User: Which surface of the target does this 68-residue minibinder cover? The target is a polymerase nucleotidyl transferase domain-containing protein from Thermofilaceae, possibly just one domain of it.

Target: MHSSEKLKDSAEVLRRLSRVVEDPELLEGLCAIIADLVEAFRPLSVVVAGSLARGRFVKGVSDVDLLVVVERVRDEDRFHLRAVGSTDVEITVVGLDELVEAVGRGNQFYRECLDGVEVYGELLPELRRRAGLHS

Starting binder: MSELELIKKNPRLQRLFDEAARMAAQYNPEELEALFEEKEERVEKLVSDEELRRKFIRFFRKLFFGRR

The two are predicted to dock like this:
């Protein structure tokens, strides 16, 4: 990826993420983690879920959930754990069709992720429609 | 040391979480309910530190069942 494209992606992630993250250290760390995920996985979407997305984040208590949506996932790439300071960052990588099907089967983790905030990509409204959810 | 580095140094733990994420994506809630105790026990065997054990079991439960 050309370095100017990385700068544009990073600026947009920062802009979107700043709408839900107040702490500057967490914001900077999450932007760096998301940049790493984009480089590693070339995802269709990255969604912030959990307490951050619901406006219920408590520093020192809450962790961060990131959902990384790819066209097709390898089983050895599905879960990653990172941190920003004392805040755990739990990263789940899932296939596009797989995600829709999991929500359809009633998996609550993936269902809750679809209520999150999309910080990279423009896929979340379509995912909600395919899963039978209203925006 | 980041917790990502901790998991990387324990490939059985990494594999267990990759498996949990796959099961959450592919199994129905009734199957996940039936299998949770077995997976919880495996985390307990792989992680000796009590605080880390509780944290990892919480991650595992969240993957299977979400938040209440």
């Amino acid at each position: 990826m050309h370095s100017s494209e990385k700068l544009k992606d990073s600026a947009e992630v920062l802009r979107r993420l700043s709408r839900v993250v107040e702490d500057p250290e967490l914001l900077e760390g999450l932007c760096a983690i998301i940049a790493d995920l984009v480089e590693a996985f070339r995802p269709l979407s990255v969604v912030v879920a959990g307490s951050l997305a619901r406006g219920r984040f408590v520093k020192g208590v809450s962790d961060v959930d990131l959902l990384v949506v790819v066209e097709r996932v390898r089983d050895e790439d599905r879960f990653h754990l990172r941190a920003v300071g004392s805040t755990d960052v739990e990263i789940t990588v899932v296939g596009l069709d797989e995600l829709v099907e999991a929500v359809g089967r009633g998996n609550q983790f993936y269902r809750e992720c679809l209520d999150g905030v999309e910080v990279y990509g423009e896929l979340l409204p379509e995912l909600r429609r395919r899963a039978g959810l209203h925006s | 040391m980041s917790e990502l580095e901790l998991i990387k140094k324990n490939p059985r733990l990494q594999r267990l979480f990759d498996e949990a994420a796959r099961m959450a994506a592919q199994y129905n809630p009734e199957e996940l309910e039936a299998l949770f105790e077995e997976k919880e026990e495996r985390v307990e065997k792989l992680v000796s530190d009590e605080e880390l054990r509780r944290k990892f079991i919480r991650f595992f439960r969240k993957l299977f069942f979400g938040r209440r």

Model: It covers strands carrying the target's hydrophobic F79 and L81 and acidic D65, D88 and E90, along with neighbouring helices and loops around D75 to R78 and R105 to E112. The binder's second and fourth helices make most of the contacts. Every structure and binding outcome here is computed rather than measured.

User: Does F64M disrupt the binder's association with the target?

Model: Yes, predicted association is severely disrupted. The binder's F64, in helix 4, only grazes target N107, yet methionine leaves the candidate without a reliable bound position. So slight a contact doesn't explain the loss, though the ring may support the binder's own fold.

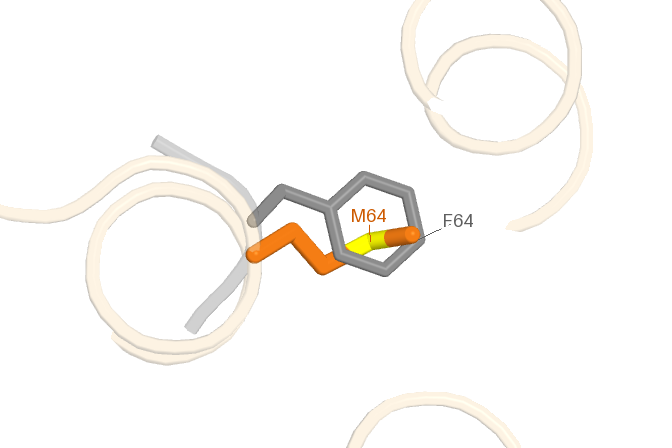
Close-up of F64M, with the old side chain gray and the new one orange; target residues, blue in close-ups, are too distant to appear here. Throughout, dashed lines are the polar contacts of just the one model drawn; the discussion ignores those that don't recur across predictions.

User: How would F64L change the interaction?

Model: It is predicted to weaken it greatly. Leucine makes no consistent target contact, while binder F59 loses its packing against target D88, and binder L63 against target F79. With two hydrophobic substitutes faring badly, the ring's size or shape may be what positions helix 4.

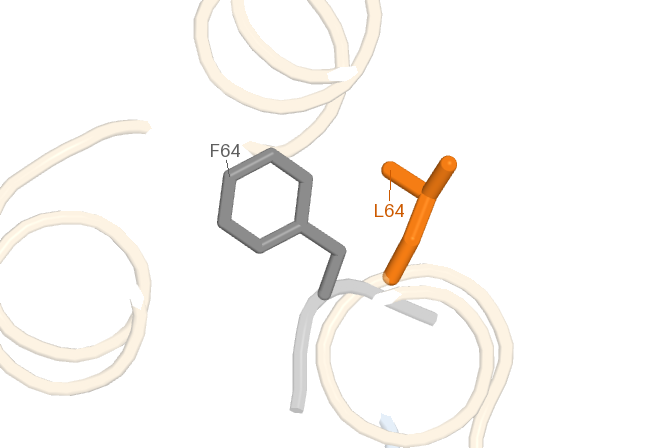
Close-up of F64L, with no target residue near enough to draw.

User: Say whether R67K hurts or helps binding.

Model: Neither, as predicted, so the starting design remains the current lead. In the binder's tail, lysine removes a close approach to the target's similarly positive R54 and keeps the hydrogen bond to target E112. That bond uses the binder's backbone, which may explain why either side chain serves.

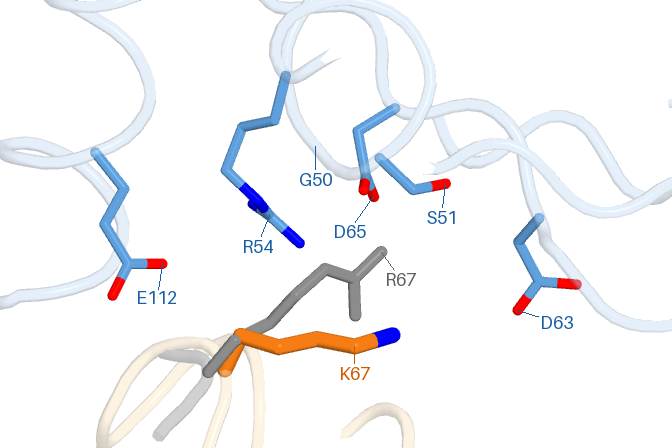
R67K with target residues including R54, D63, D65 and E112.

User: Does the L63T candidate retain less affinity than the current lead?

Model: Yes, it is predicted to retain far less. The binder's L63, in helix 4, rests against target F79 and F109, and with threonine the complex cannot be modelled with confidence. Threonine is shorter and branches next to the backbone, so it may both fall short of those rings and unsettle the helix.

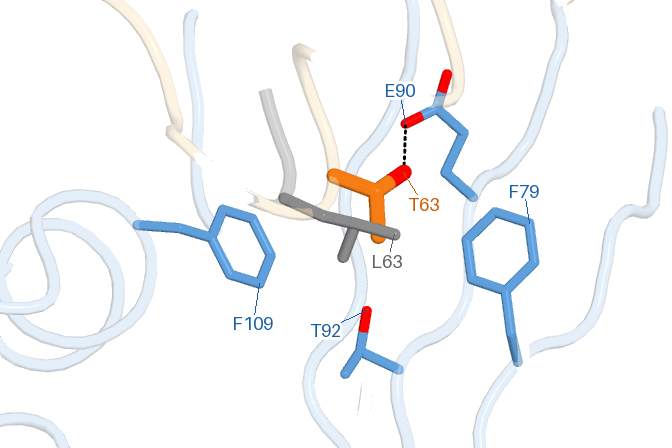
L63T with target F79, E90, T92 and F109.

User: Imagine a binder that differs from the current lead only by F17M. How would its affinity compare?

Model: Predicted affinity is higher, and this candidate becomes the current lead. Both side chains pack from helix 2 against target F79. Elsewhere, binder I7 now reaches that ring too, and the backbones of binder L63 and F64 gain hydrogen bonds to target N107, although binder F59 loses contact with target D88. Flexible methionine may let the surrounding helices settle more closely.

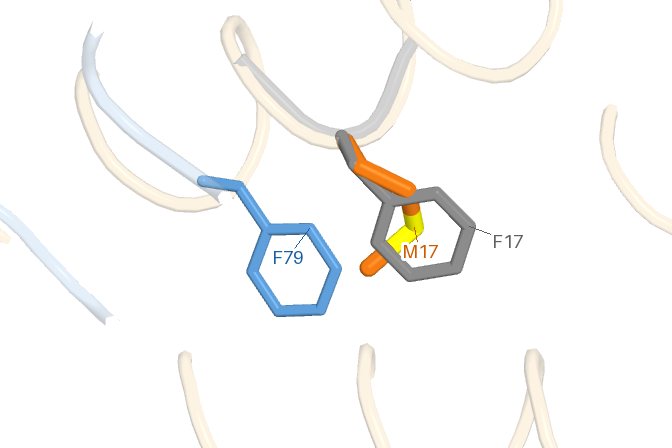
F17M beside target F79.

User: Is the effect of S2T together with D18N on affinity positive, negative or null?

Model: Positive in the prediction, so both swaps join F17M in the current lead. Binder position 2, in the opening loop, has no lasting target contact either way. In helix 2, D18 packs against target D75 and E76 and hydrogen bonds to the backbone of target R78 and F79. N18 packs against E76 and bonds to the backbone of E76 and F79. Removing a negative charge beside acidic residues plausibly helps, but neither swap is tested alone.

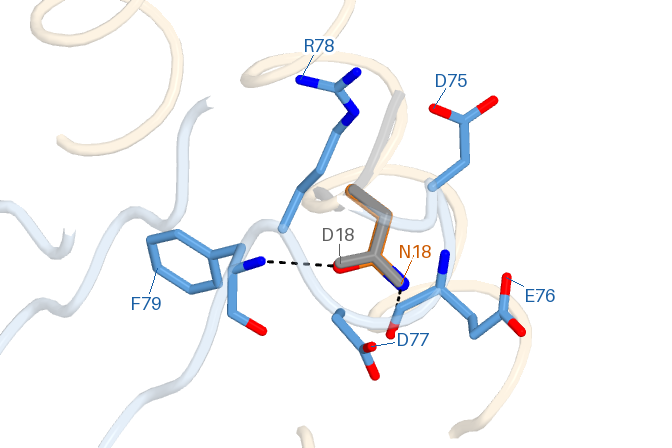
D18N with target D75, E76, D77, R78 and F79.

User: Does L32F disrupt association?

Model: Yes, modelled association is badly disrupted. The binder's L32, in helix 3, just brushes target N107, and phenylalanine finds no stable contact. Binder E3 loses its packing against target L81 and D88, and binder A21 its backbone hydrogen bond to target Y110. These scattered losses suggest that the larger ring shifts the binder's helices.

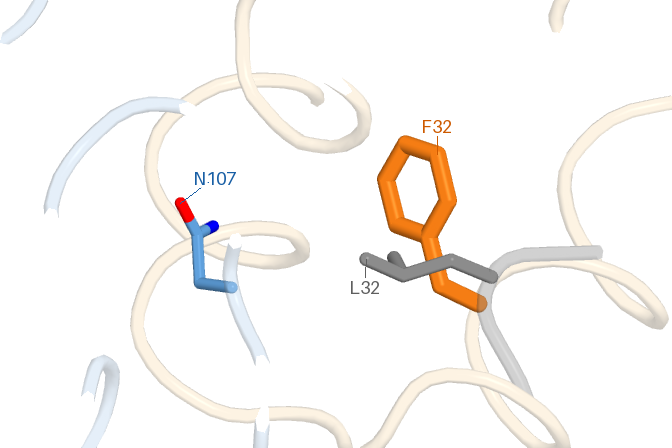
L32F near target N107.

User: How would Q14M change the interaction?

Model: It is expected to weaken it. The binder's Q14, in helix 2, hydrogen bonds to the backbone of target F79, whereas methionine only packs against that residue. Binder F59 gains contact with F79 and binder R67 a salt bridge to target D65, but binder E3, I7 and A21 lose contacts. Hydrophobic packing seems a poor replacement for the amide's bond.

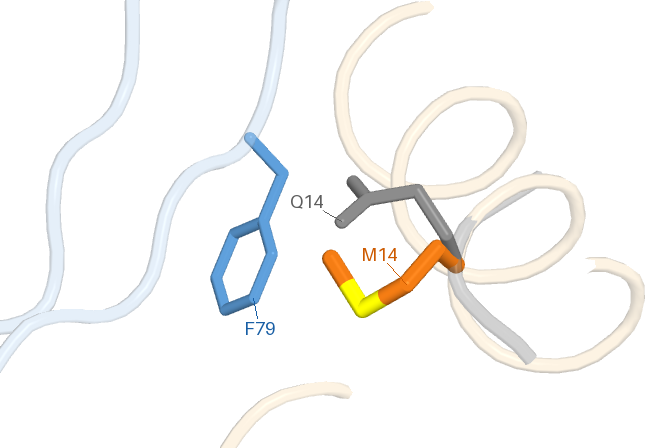
Q14M beside target F79.

User: Say whether A21D combined with G66R hurts or helps binding.

Model: It hurts predicted binding greatly, leaving no dependable bound arrangement. The binder's A21, in helix 2, sits against target R78, with its backbone bonded to target Y110. G66, in the binder's tail, lightly touches target Q108, F109 and E112. Either small residue may leave too little room for a charged replacement, but their effects can't be separated.

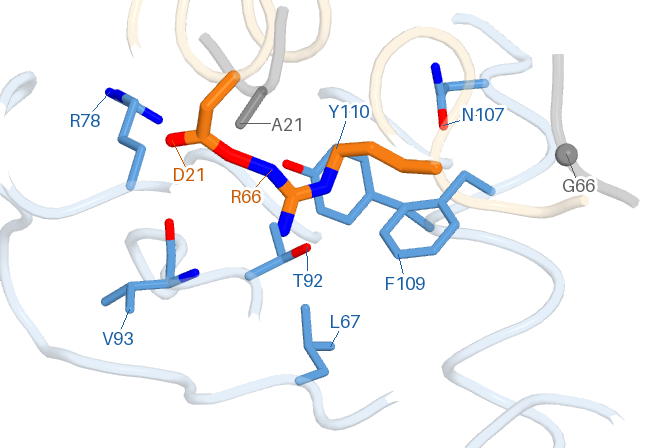
A21D and G66R laid onto the earlier design's pose, with target residues including R78, N107, F109 and Y110.

User: Does the R58V candidate retain less affinity than the current lead?

Model: No, predicted affinity is about the same, and the swap isn't kept. Valine gives up the salt bridge from helix 4 to target D63 with no steady contact in its place, and binder E3 and R67 also lose some packing. The bridge apparently adds little, as is common when water competes for the charges.

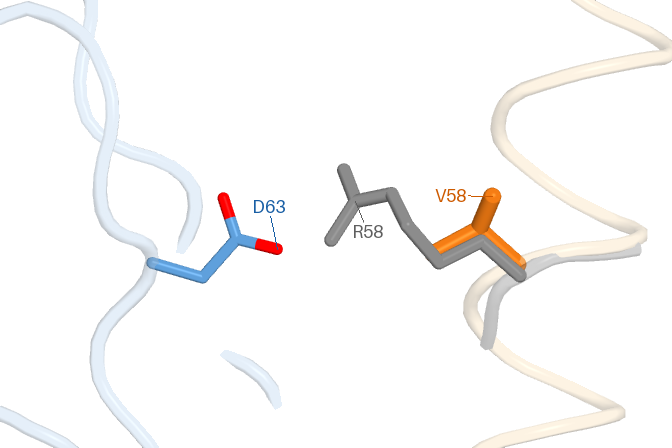
R58V near target D63.

User: Imagine the current lead with only L4R and A24V added. How would its affinity compare?

Model: Computed affinity is lower. In helix 1, arginine keeps leucine's contacts with target L81 and R82 and adds A83. In helix 2, valine keeps the backbone bond to target N107 and adds packing against Y110. However, binder I7 loses target L81, and binder A21 and L63 lose their backbone bonds to target Y110 and N107, respectively. Added bulk may disturb the fit, though neither swap can be singled out.

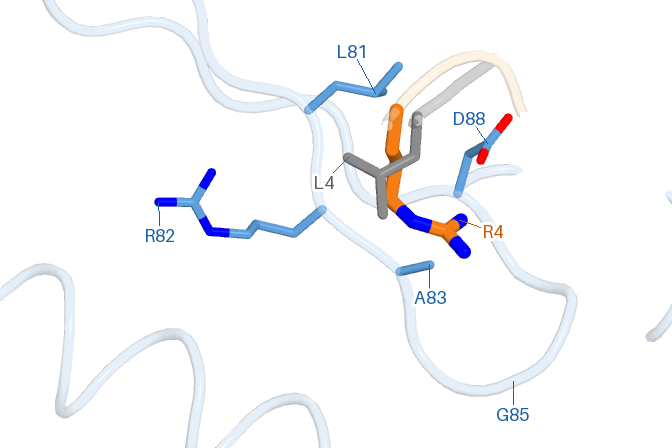
L4R with target L81, R82, A83, G85 and D88.

User: Is the effect of L63Q on affinity positive, negative or null?

Model: Essentially null in the prediction, so the current lead stands. Glutamine trades leucine's packing against target F79 and F109 for a hydrogen bond to target T92, keeping the backbone bond to N107. Binder F59 picks up contact with F79, while binder A21 loses its bond to target Y110. Set against threonine's result in the starting design, this suggests that reach or helix compatibility matters more here than hydrophobicity.

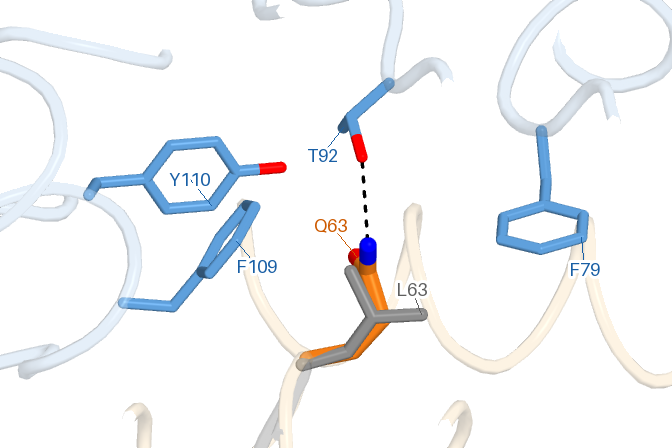
L63Q with target F79, T92, F109 and Y110.

User: Does Q26E disrupt association?

Model: No, predicted association is roughly unaffected, and the swap isn't carried forward. The binder's Q26, in helix 2, hydrogen bonds to target E98. Glutamate instead puts a negative charge near that acid, but gains a backbone bond to target R105, which may offset the cost.

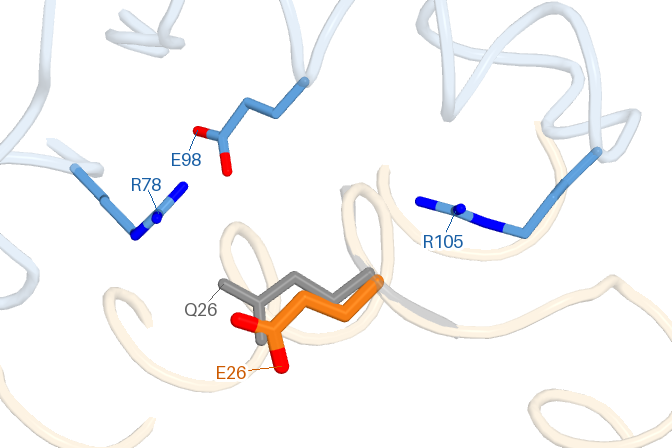
Q26E with target R78, E98 and R105.

User: How would R22K together with F59I change the interaction?

Model: The prediction is that it likely wouldn't change, so the current lead stays. In helix 2, lysine keeps arginine's packing against target D75 and R78 and adds a salt bridge to D75. In helix 4, isoleucine keeps target E90 but exchanges L81 for F79. Binder R67 gains a bridge to target D65, while binder E3 and L63 lose packing. The gains and losses may cancel.

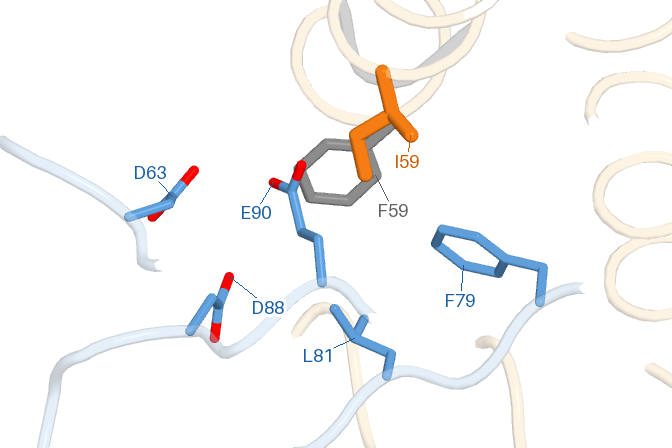
F59I with target D63, F79, L81, D88 and E90.

User: Say whether N18Y hurts or helps binding.

Model: It hurts predicted binding by a wide margin. Tyrosine lies against target D75 and E76 but loses asparagine's hydrogen bonds to the backbone of E76 and F79. Binder Q14 also loses its bond to F79, and new contacts from binder R22 and F59 don't compensate. The bulky ring probably keeps helix 2 from meeting the target's backbone closely.

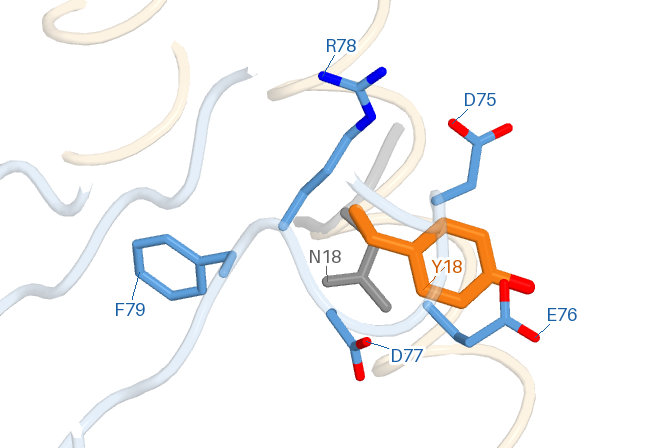
N18Y with target D75, E76, D77, R78 and F79.

User: Does the R58Q candidate retain less affinity than the current lead?

Model: No, it is predicted to retain about the same, and it isn't adopted. Like valine, glutamine loses the bridge to target D63. Binder E3 and F56 lose target L81, while binder R67 trades packing against target R54 for a bridge to D65. Again, the charge at binder position 58 looks dispensable.

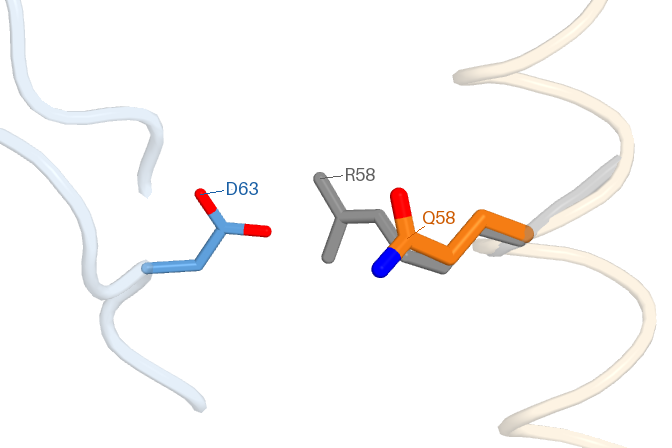
R58Q near target D63.

User: Which design is best overall?

Model: The one carrying S2T, F17M and D18N. It is predicted to bind better than the start, with a confidently modelled interface.

Final binder: MTELELIKKNPRLQRLMNEAARMAAQYNPEELEALFEEKEERVEKLVSDEELRRKFIRFFRKLFFGRR

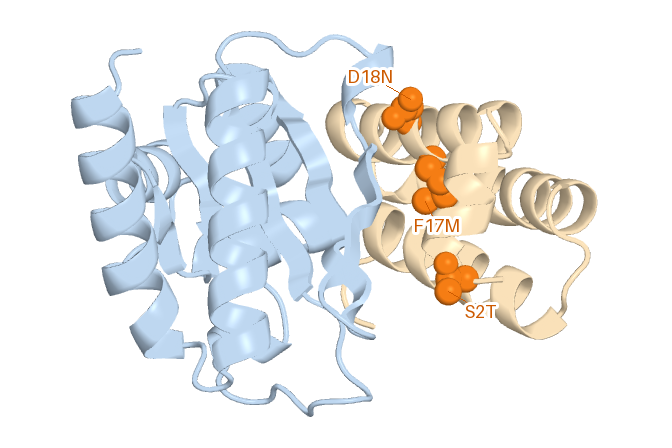
The whole final complex, with the target pale blue, the binder pale orange and the side chains that differ from the start as orange spheres.

User: What does this target want from a binder?

Model: The predictions favor hydrophobic cover over target F79 and L81, supplied by binder L4, I7, M17, F56, F59 and L63, with methionine preferred to phenylalanine at 17. Beside that patch, they favor neutral amides at binder positions 14 and 18 that hydrogen bond to the target's backbone, although N18's gain is seen only alongside T2. The binder's own backbone bonds to target R105, N107, Y110 and E112. Binder K62 forms salt bridges with target D65 and E90, but its importance is untested.

They also favor keeping the binder's F64 and L32, despite their minimal side-chain contact with the target, and leucine or glutamine at 63. Binder positions 26, 58 and 67 tolerate the swaps tried, as do 22 and 59 when changed together. The predictions argue against methionine at 14, tyrosine at 18, phenylalanine at 32, threonine at 63, methionine or leucine at 64, and the bulkier pairs A21D with G66R and L4R with A24V.